The target is a protein-tyrosine-phosphatase from Aphanomyces astaci.

Target sequence: MDELCERQRHHPPVSACPDLARIPTANAGFHLFVGSAEAASNATMMQELGIGAVLALGTKALSEVETVSIDILDMEQAFLMQHFDACFAFLHRQEQRHVQTLVHCVYGQSRSAAICVAFLMHSEQLSLQQSYDRVQAARPCIYINSGFLSQLALFEAMQCQLLGSSPAHATVSAVSPVRRRSWLT

Starting minibinder: MSRAERPRRSFVRRLRRVRFSPELFEQLGRFFEERIREYARVDGEEGEEERRAYEEMYRAFPAVVRERAER

This is the structural model for those sequences.
């Protein structure tokens, strides 16, 4: 966690990034985008990219496509994790329907990036590090606030301990899965 | 059910699926405690709503975890 905080300190400014970026996912038939409110308000670009669904965090959705809005501030104290399952349900529905989807907040740096990281951890059983790396590679200007990073780390720990979850998630953790599991037994 | 309560109920459902170690239980408890402490002096309706969410989870999650641990 401290490594991600330190790495983010040297991120490029948001003005140096396009308003949105595509995040590669395991399902080639589903295109996931992360971006700013500027991207969401650009109807021409949205239409050209075939984006048919929007998940908005802390902003009013201005799009004419299917939209879900989550009322949350970009603050370290904000309880983002309580919203994960609603966000996942929306994104999984669009994935199953092959609907290109934009996840956005004001700047596309924190709230929307955190949801995309959480979604990759959840849907692909990736570690926090792996998921963050993929989002950052797509959108280098992301800067997830430290409170949201703490919630993502806690979510990773819970994902490793889900009843009936895939063992693959537990084996790719940055922390040794054997030590965690030996404490449970 | 209020709009504020739906996300919390969804989160409780997730907690019921987790097999908690003592370490993870403490980690979650510290998370809630820190958030409650940070909101202790927050003014305004929205700040208080978020603080109540954390307080509610802090009070509730020990029982949820205990139910899952007793198998």

All structures and binding outcomes here are computed predictions, with no experiment behind them.

## Design 1: Y54K

Binder Y54, in helix 3, hydrogen-bonds to the backbone of target Q77, A78 and F79 and rests against Q77 and F79. How does Y54K stack up against the starting design, our first baseline, on predicted binding?

Result: Behind it. The binder docks differently, with K54 against target L162. Lysine probably cannot replace the ring and hydroxyl that hold the target loop.

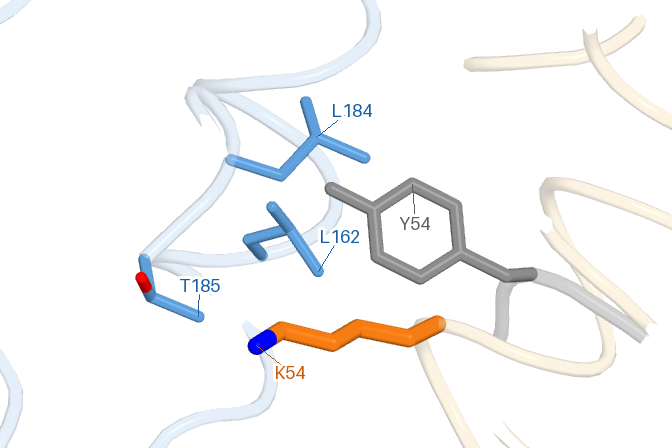
Y54K near target L162, L184 and T185, with the old binder overlaid on the new pose (old side chain gray, new orange, target blue). Each close-up shows one of several predicted models, with close polar atoms joined by dashes; the text follows the consensus of the predictions, so the two can differ.

## Design 2: Y39N

Binder Y39, in helix 2, leans on target Q77. Does Y39N undermine the baseline's predicted binding?

Result: No, it builds on it, and is carried forward. N39 keeps the contact and adds a hydrogen bond to the Q77 backbone, suggesting that a short amide suits this loop. Binder V42 also reaches Q77, while E38 and Y54 no longer rest against it.

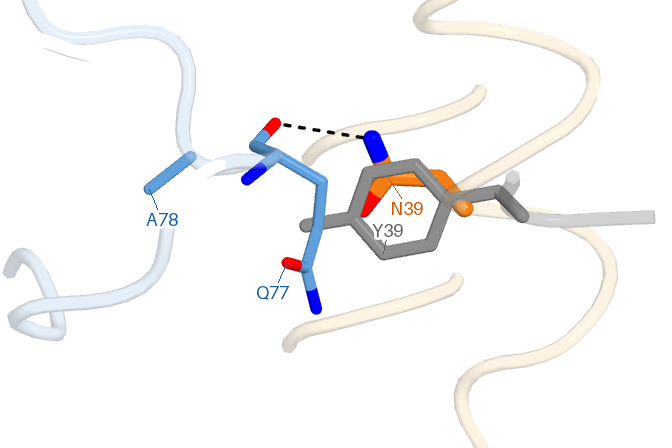
Y39N beside target Q77 and A78.

## Design 3: L28Q

Binder L28, in helix 2, meets target L154. Is L28Q predicted to be beneficial, detrimental or neutral?

Result: Detrimental. The pose changes, placing Q28 against target F79, M81 and L154. These greasy neighbors likely offer a polar amide little in return for shedding its water.

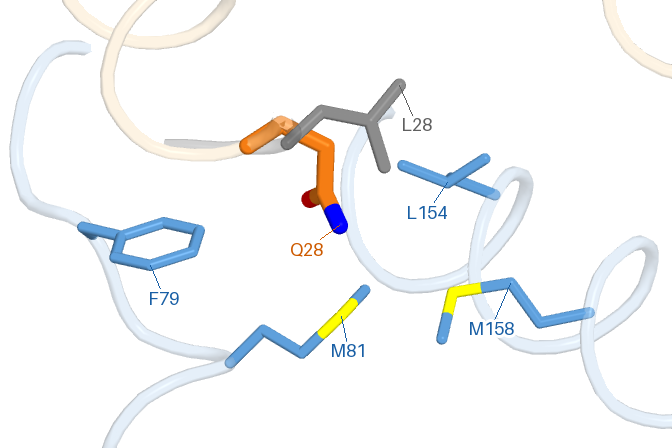
L28Q with target F79, M81, L154 and M158, the old binder overlaid on the new pose.

## Design 4: P62L

Binder P62, in helix 3, has no lasting contact with the target. Does P62L push predicted affinity up or down?

Result: Up, and it joins the baseline. L62 also stays off the target. Binder F11 trades target F79 for M158, binder R19 gains target L163, and binder Q27 leaves target L154. These shifts do not clearly explain the gain; removing a proline may steady the helix.

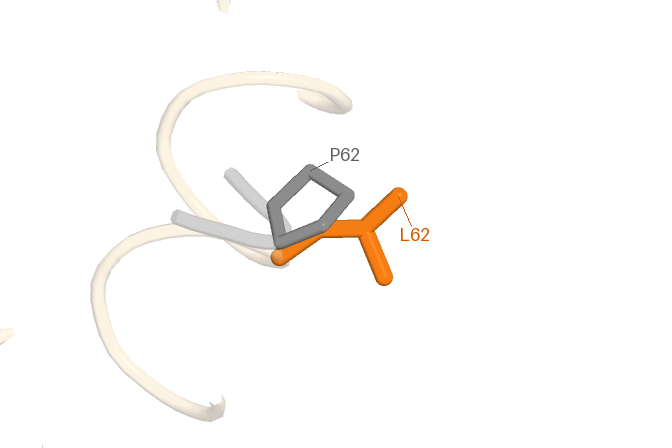
P62L, with no target residue near enough to draw.

## Design 5: N39F

Binder N39 touches target Q77 and hydrogen-bonds to its backbone. Should you prioritize N39F when choosing binders to make?

Result: No, predicted binding falls. F39 still touches Q77 but cannot form the hydrogen bond, and binder V42 loses Q77 too. Both aromatics tried here trail asparagine, which points to the value of that bond.

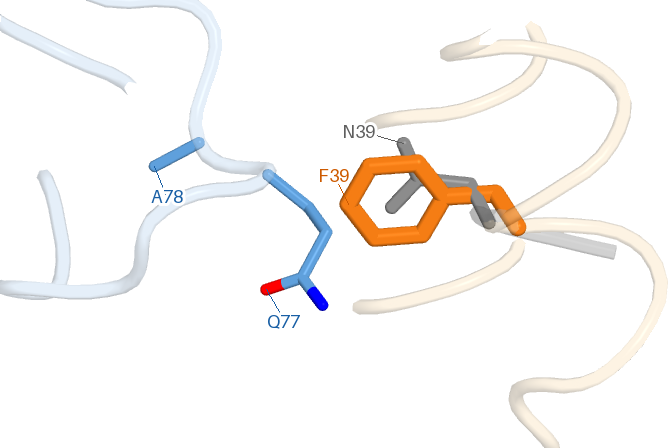
N39F with target Q77 and A78, the old binder overlaid on the new pose.

## Design 6: M57P

Binder M57, in helix 3, lies against target F79. How does M57P compare with the baseline on predicted binding?

Result: Far behind it. P57 touches target F79 and Q82, but the pose shifts and binder R14 loses its contact with target F155 and M158. Proline lacks a backbone NH and probably distorts the helix.

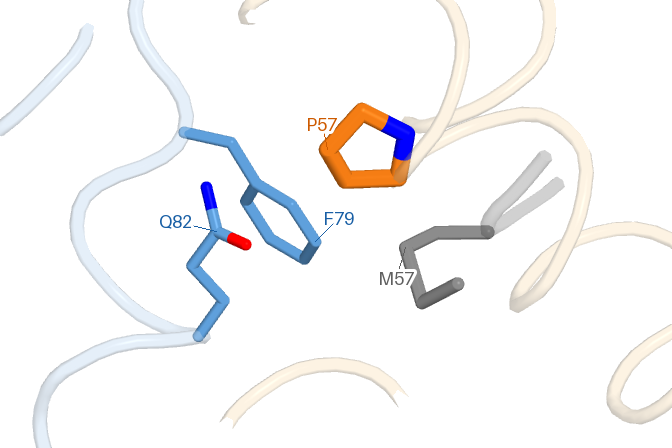
M57P with target F79 and Q82, the old binder overlaid on the new pose.

## Design 7: R35N

Binder R35, in helix 2, rests against target Q77. Does R35N undercut the baseline's predicted binding?

Result: No, it improves on it, and is kept. N35 only grazes target E76 and Q77. Binder F31 gains target F79, while a few contacts elsewhere lapse. The shorter side chain may let helix 2 settle better, though the contacts leave this uncertain.

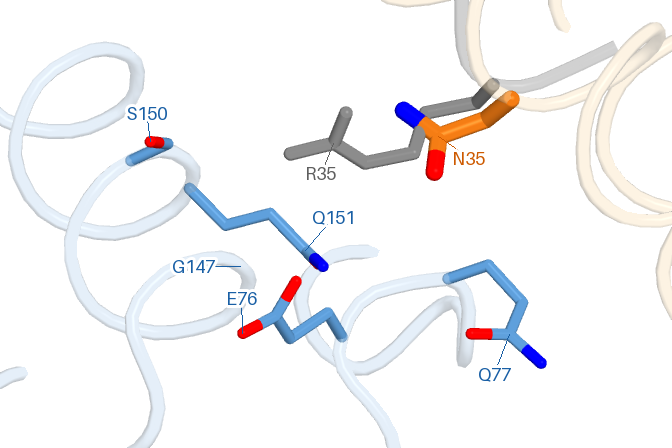
R35N among target E76, Q77, G147, S150 and Q151.

## Design 8: S21T

Binder S21, in the loop before helix 2, holds no regular contact with the target. Which label fits the prediction for S21T: beneficial, detrimental or neutral?

Result: Neutral, so the baseline stands. T21 just brushes target Q161 and W183, and its extra methyl seems too peripheral to matter.

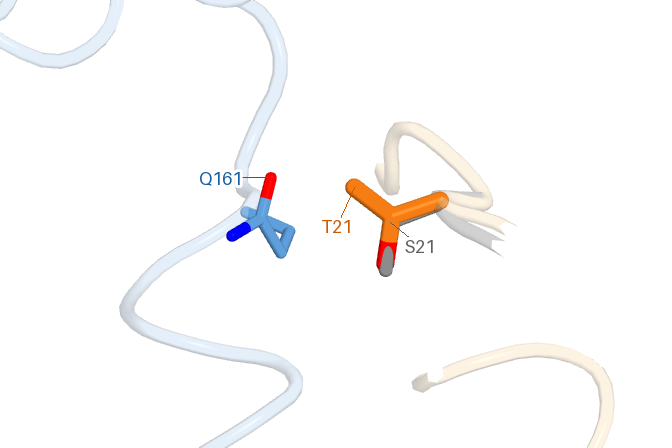
S21T beside target Q161, the old binder overlaid on the new pose.

## Design 9: F31Y

Binder F31, in helix 2, nestles among target F79, M81, Q151 and L154. Which way does F31Y move predicted affinity?

Result: Down. Y31 hydrogen-bonds to Q151 and keeps L154, but loses F79 and M81. The new bond apparently does not repay the lost hydrophobic packing.

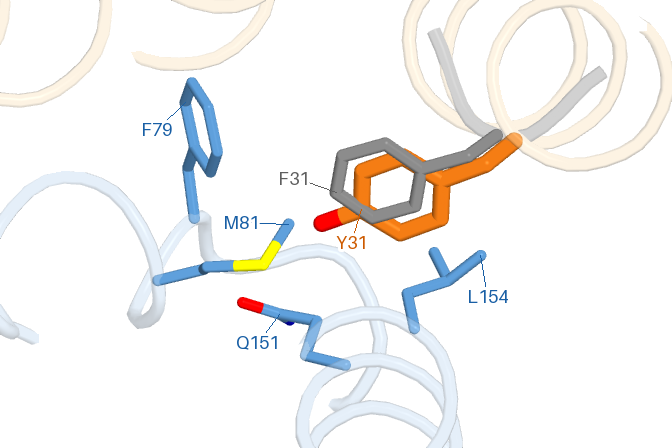
F31Y among target F79, M81, Q151 and L154.

## Design 10: F31I

The baseline still has binder F31 against target F79, M81, Q151 and L154. Does F31I deserve priority?

Result: No, predicted binding falls sharply. The variant has no reliable docked arrangement, so its contacts cannot be read. Together with F31Y, this suggests that the pocket needs a full, nonpolar ring.

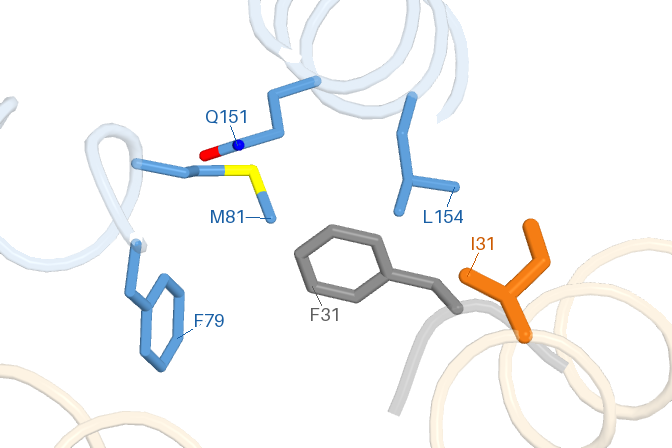
F31I overlaid on the earlier design's pose, with target F79, M81, Q151 and L154.

## Design 11: F11I

Binder F11, in helix 1, contacts target M81 and Q82. Where does F11I stand against the baseline on predicted binding?

Result: Behind it. I11 reaches the same residues, but binder R14 loses a hydrogen bond to target H122. The smaller, branched side chain may seat helix 1 less well.

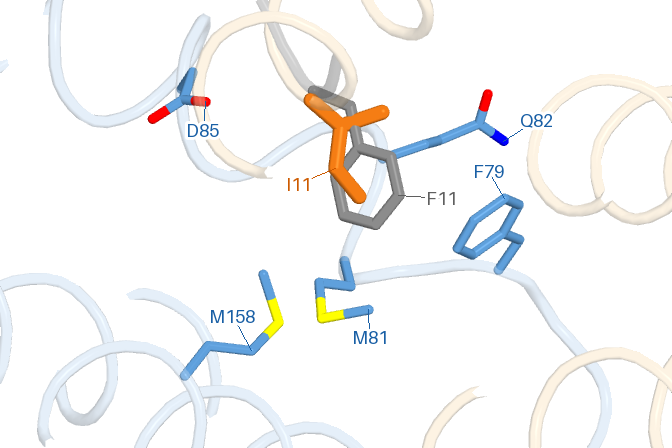
F11I with target F79, M81, Q82, D85 and M158.

## Design 12: R3E

Binder R3, early in helix 1, skims target D71, Q82 and H83. Does R3E undermine predicted binding?

Result: No, it keeps pace, and the baseline is unchanged. E3 makes no persistent target contact. The charge reversal probably costs little because the arginine was so loosely engaged.

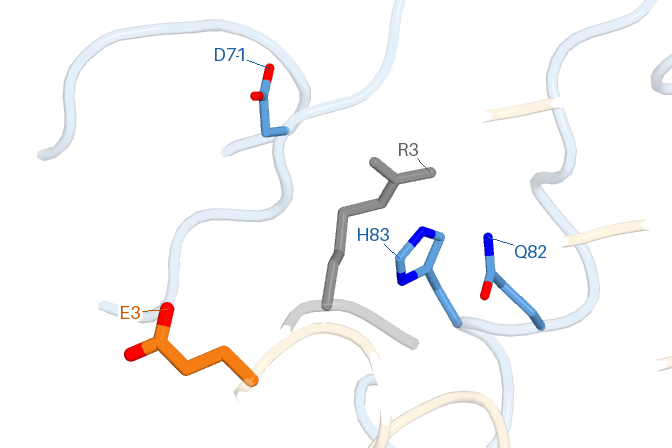
R3E near target D71, Q82 and H83.

## Design 13: E38R

Binder E38, in helix 2, makes only glancing contact with target Q77. Would you expect E38R to be beneficial, detrimental or neutral?

Result: Neutral in the prediction, and it is not kept. R38 lies against Q77, while binder Y54 stops resting on target A78. This edge position seems to accept either charge.

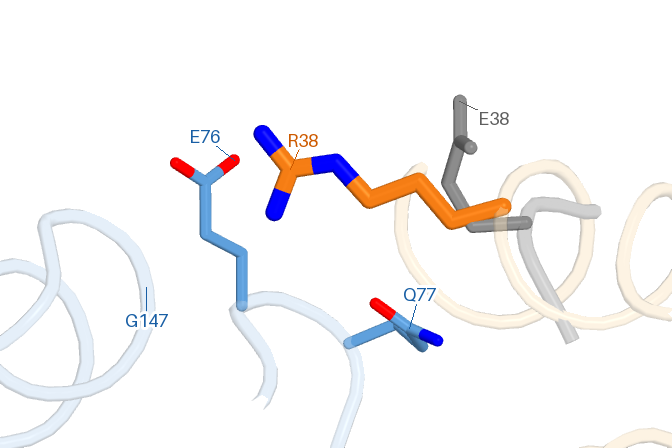
E38R near target E76, Q77 and G147.

## Design 14: P7N

Binder P7, in helix 1, touches target Q82. Does P7N raise or lower predicted affinity?

Result: It raises it, and enters the baseline. N7 hydrogen-bonds to target H83 and contacts A86. Binder R8 now bonds to target Q82, and binder R3 to the backbone of target S69. Both the new amide and a helix freed of proline may contribute.

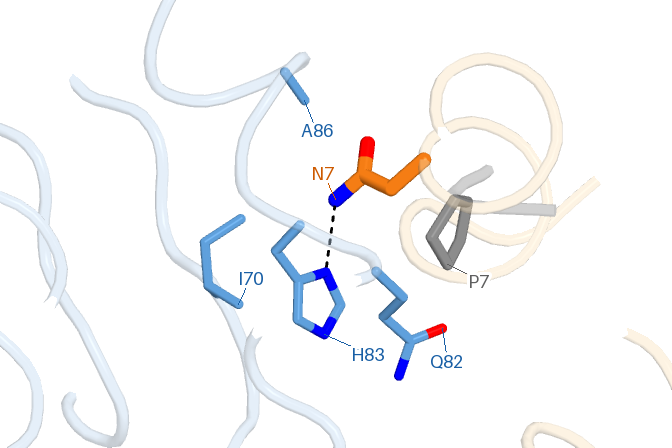
P7N with target I70, Q82, H83 and A86.

## Design 15: R19S

Binder R19, in the loop after helix 1, pairs backbone to backbone with target Q161 and touches Q161 and L163. Should R19S be a priority?

Result: Not particularly; predicted binding is about the same, so R19 stays. S19 keeps the pairing and the L163 contact, and adds a hydrogen bond to the Q161 backbone. The main chain likely does most of the work here.

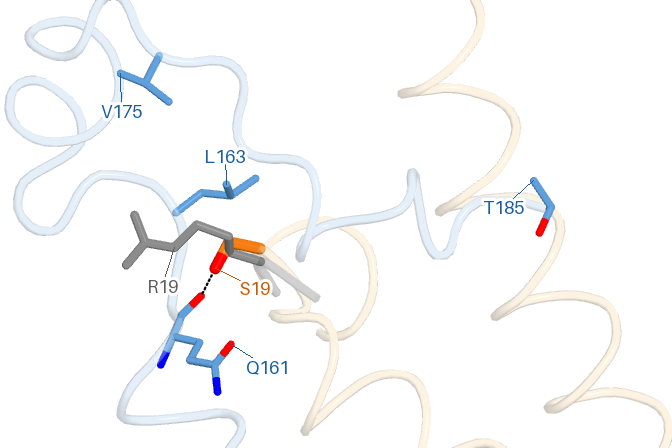
R19S with target Q161, L163, V175 and T185.

## Design 16: L28Y

Binder L28 still sits against target L154. How does L28Y measure up to the baseline on predicted binding?

Result: Roughly level, so L28 stays. Y28 contacts target M81, L154 and M158 and hydrogen-bonds to the L154 backbone, with no net gain. Unlike glutamine, tyrosine offers a broad nonpolar face, which may explain why it is tolerated.

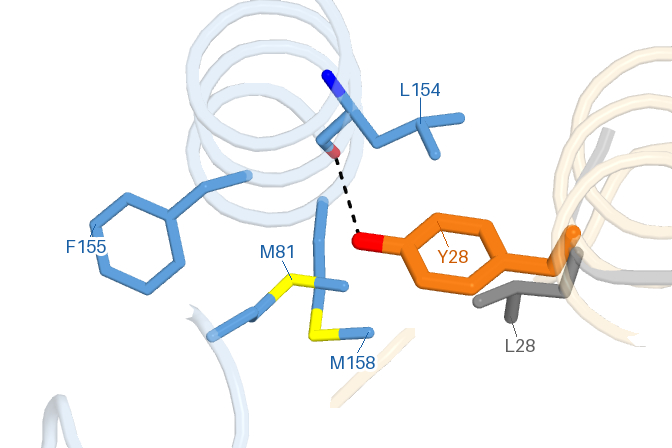
L28Y with target M81, L154, F155 and M158.

## What the target wants

The best design carries Y39N, P62L, R35N and P7N. It has a confidently modelled interface and is predicted to bind far better than the start.

Final sequence: MSRAERNRRSFVRRLRRVRFSPELFEQLGRFFEENIRENARVDGEEGEEERRAYEEMYRAFLAVVRERAER

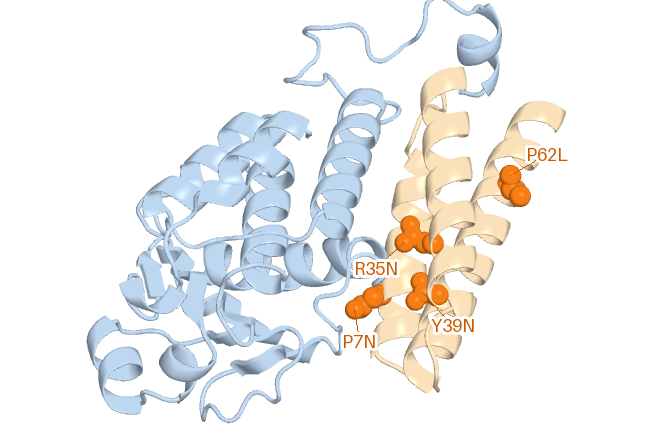
The final complex, with the target pale blue, the binder pale orange and the changed side chains as orange spheres.

The predictions favor hydrophobic cover for target F79, M81, L154 and M158: phenylalanine at binder positions 31 and 11, and leucine or tyrosine at 28. Around that patch, they favor well-placed hydrogen bonds, from binder Y54 and N39 to the backbone of the target's Q77 loop, and from binder N7 to target H83. A short asparagine also does better than arginine at binder position 35.

Binder R14 forms a salt bridge with target D85, and the backbones of binder R17 and R19 pair with target L163 and Q161, although no mutation tests these bonds directly. Binder positions 3, 19, 21 and 38 tolerate the changes tried.

The predictions disfavor proline at binder helix positions 7, 57 and 62, lysine at 54, aromatics at 39, glutamine at 28, isoleucine at 11 or 31, and even an added hydroxyl on the ring at 31.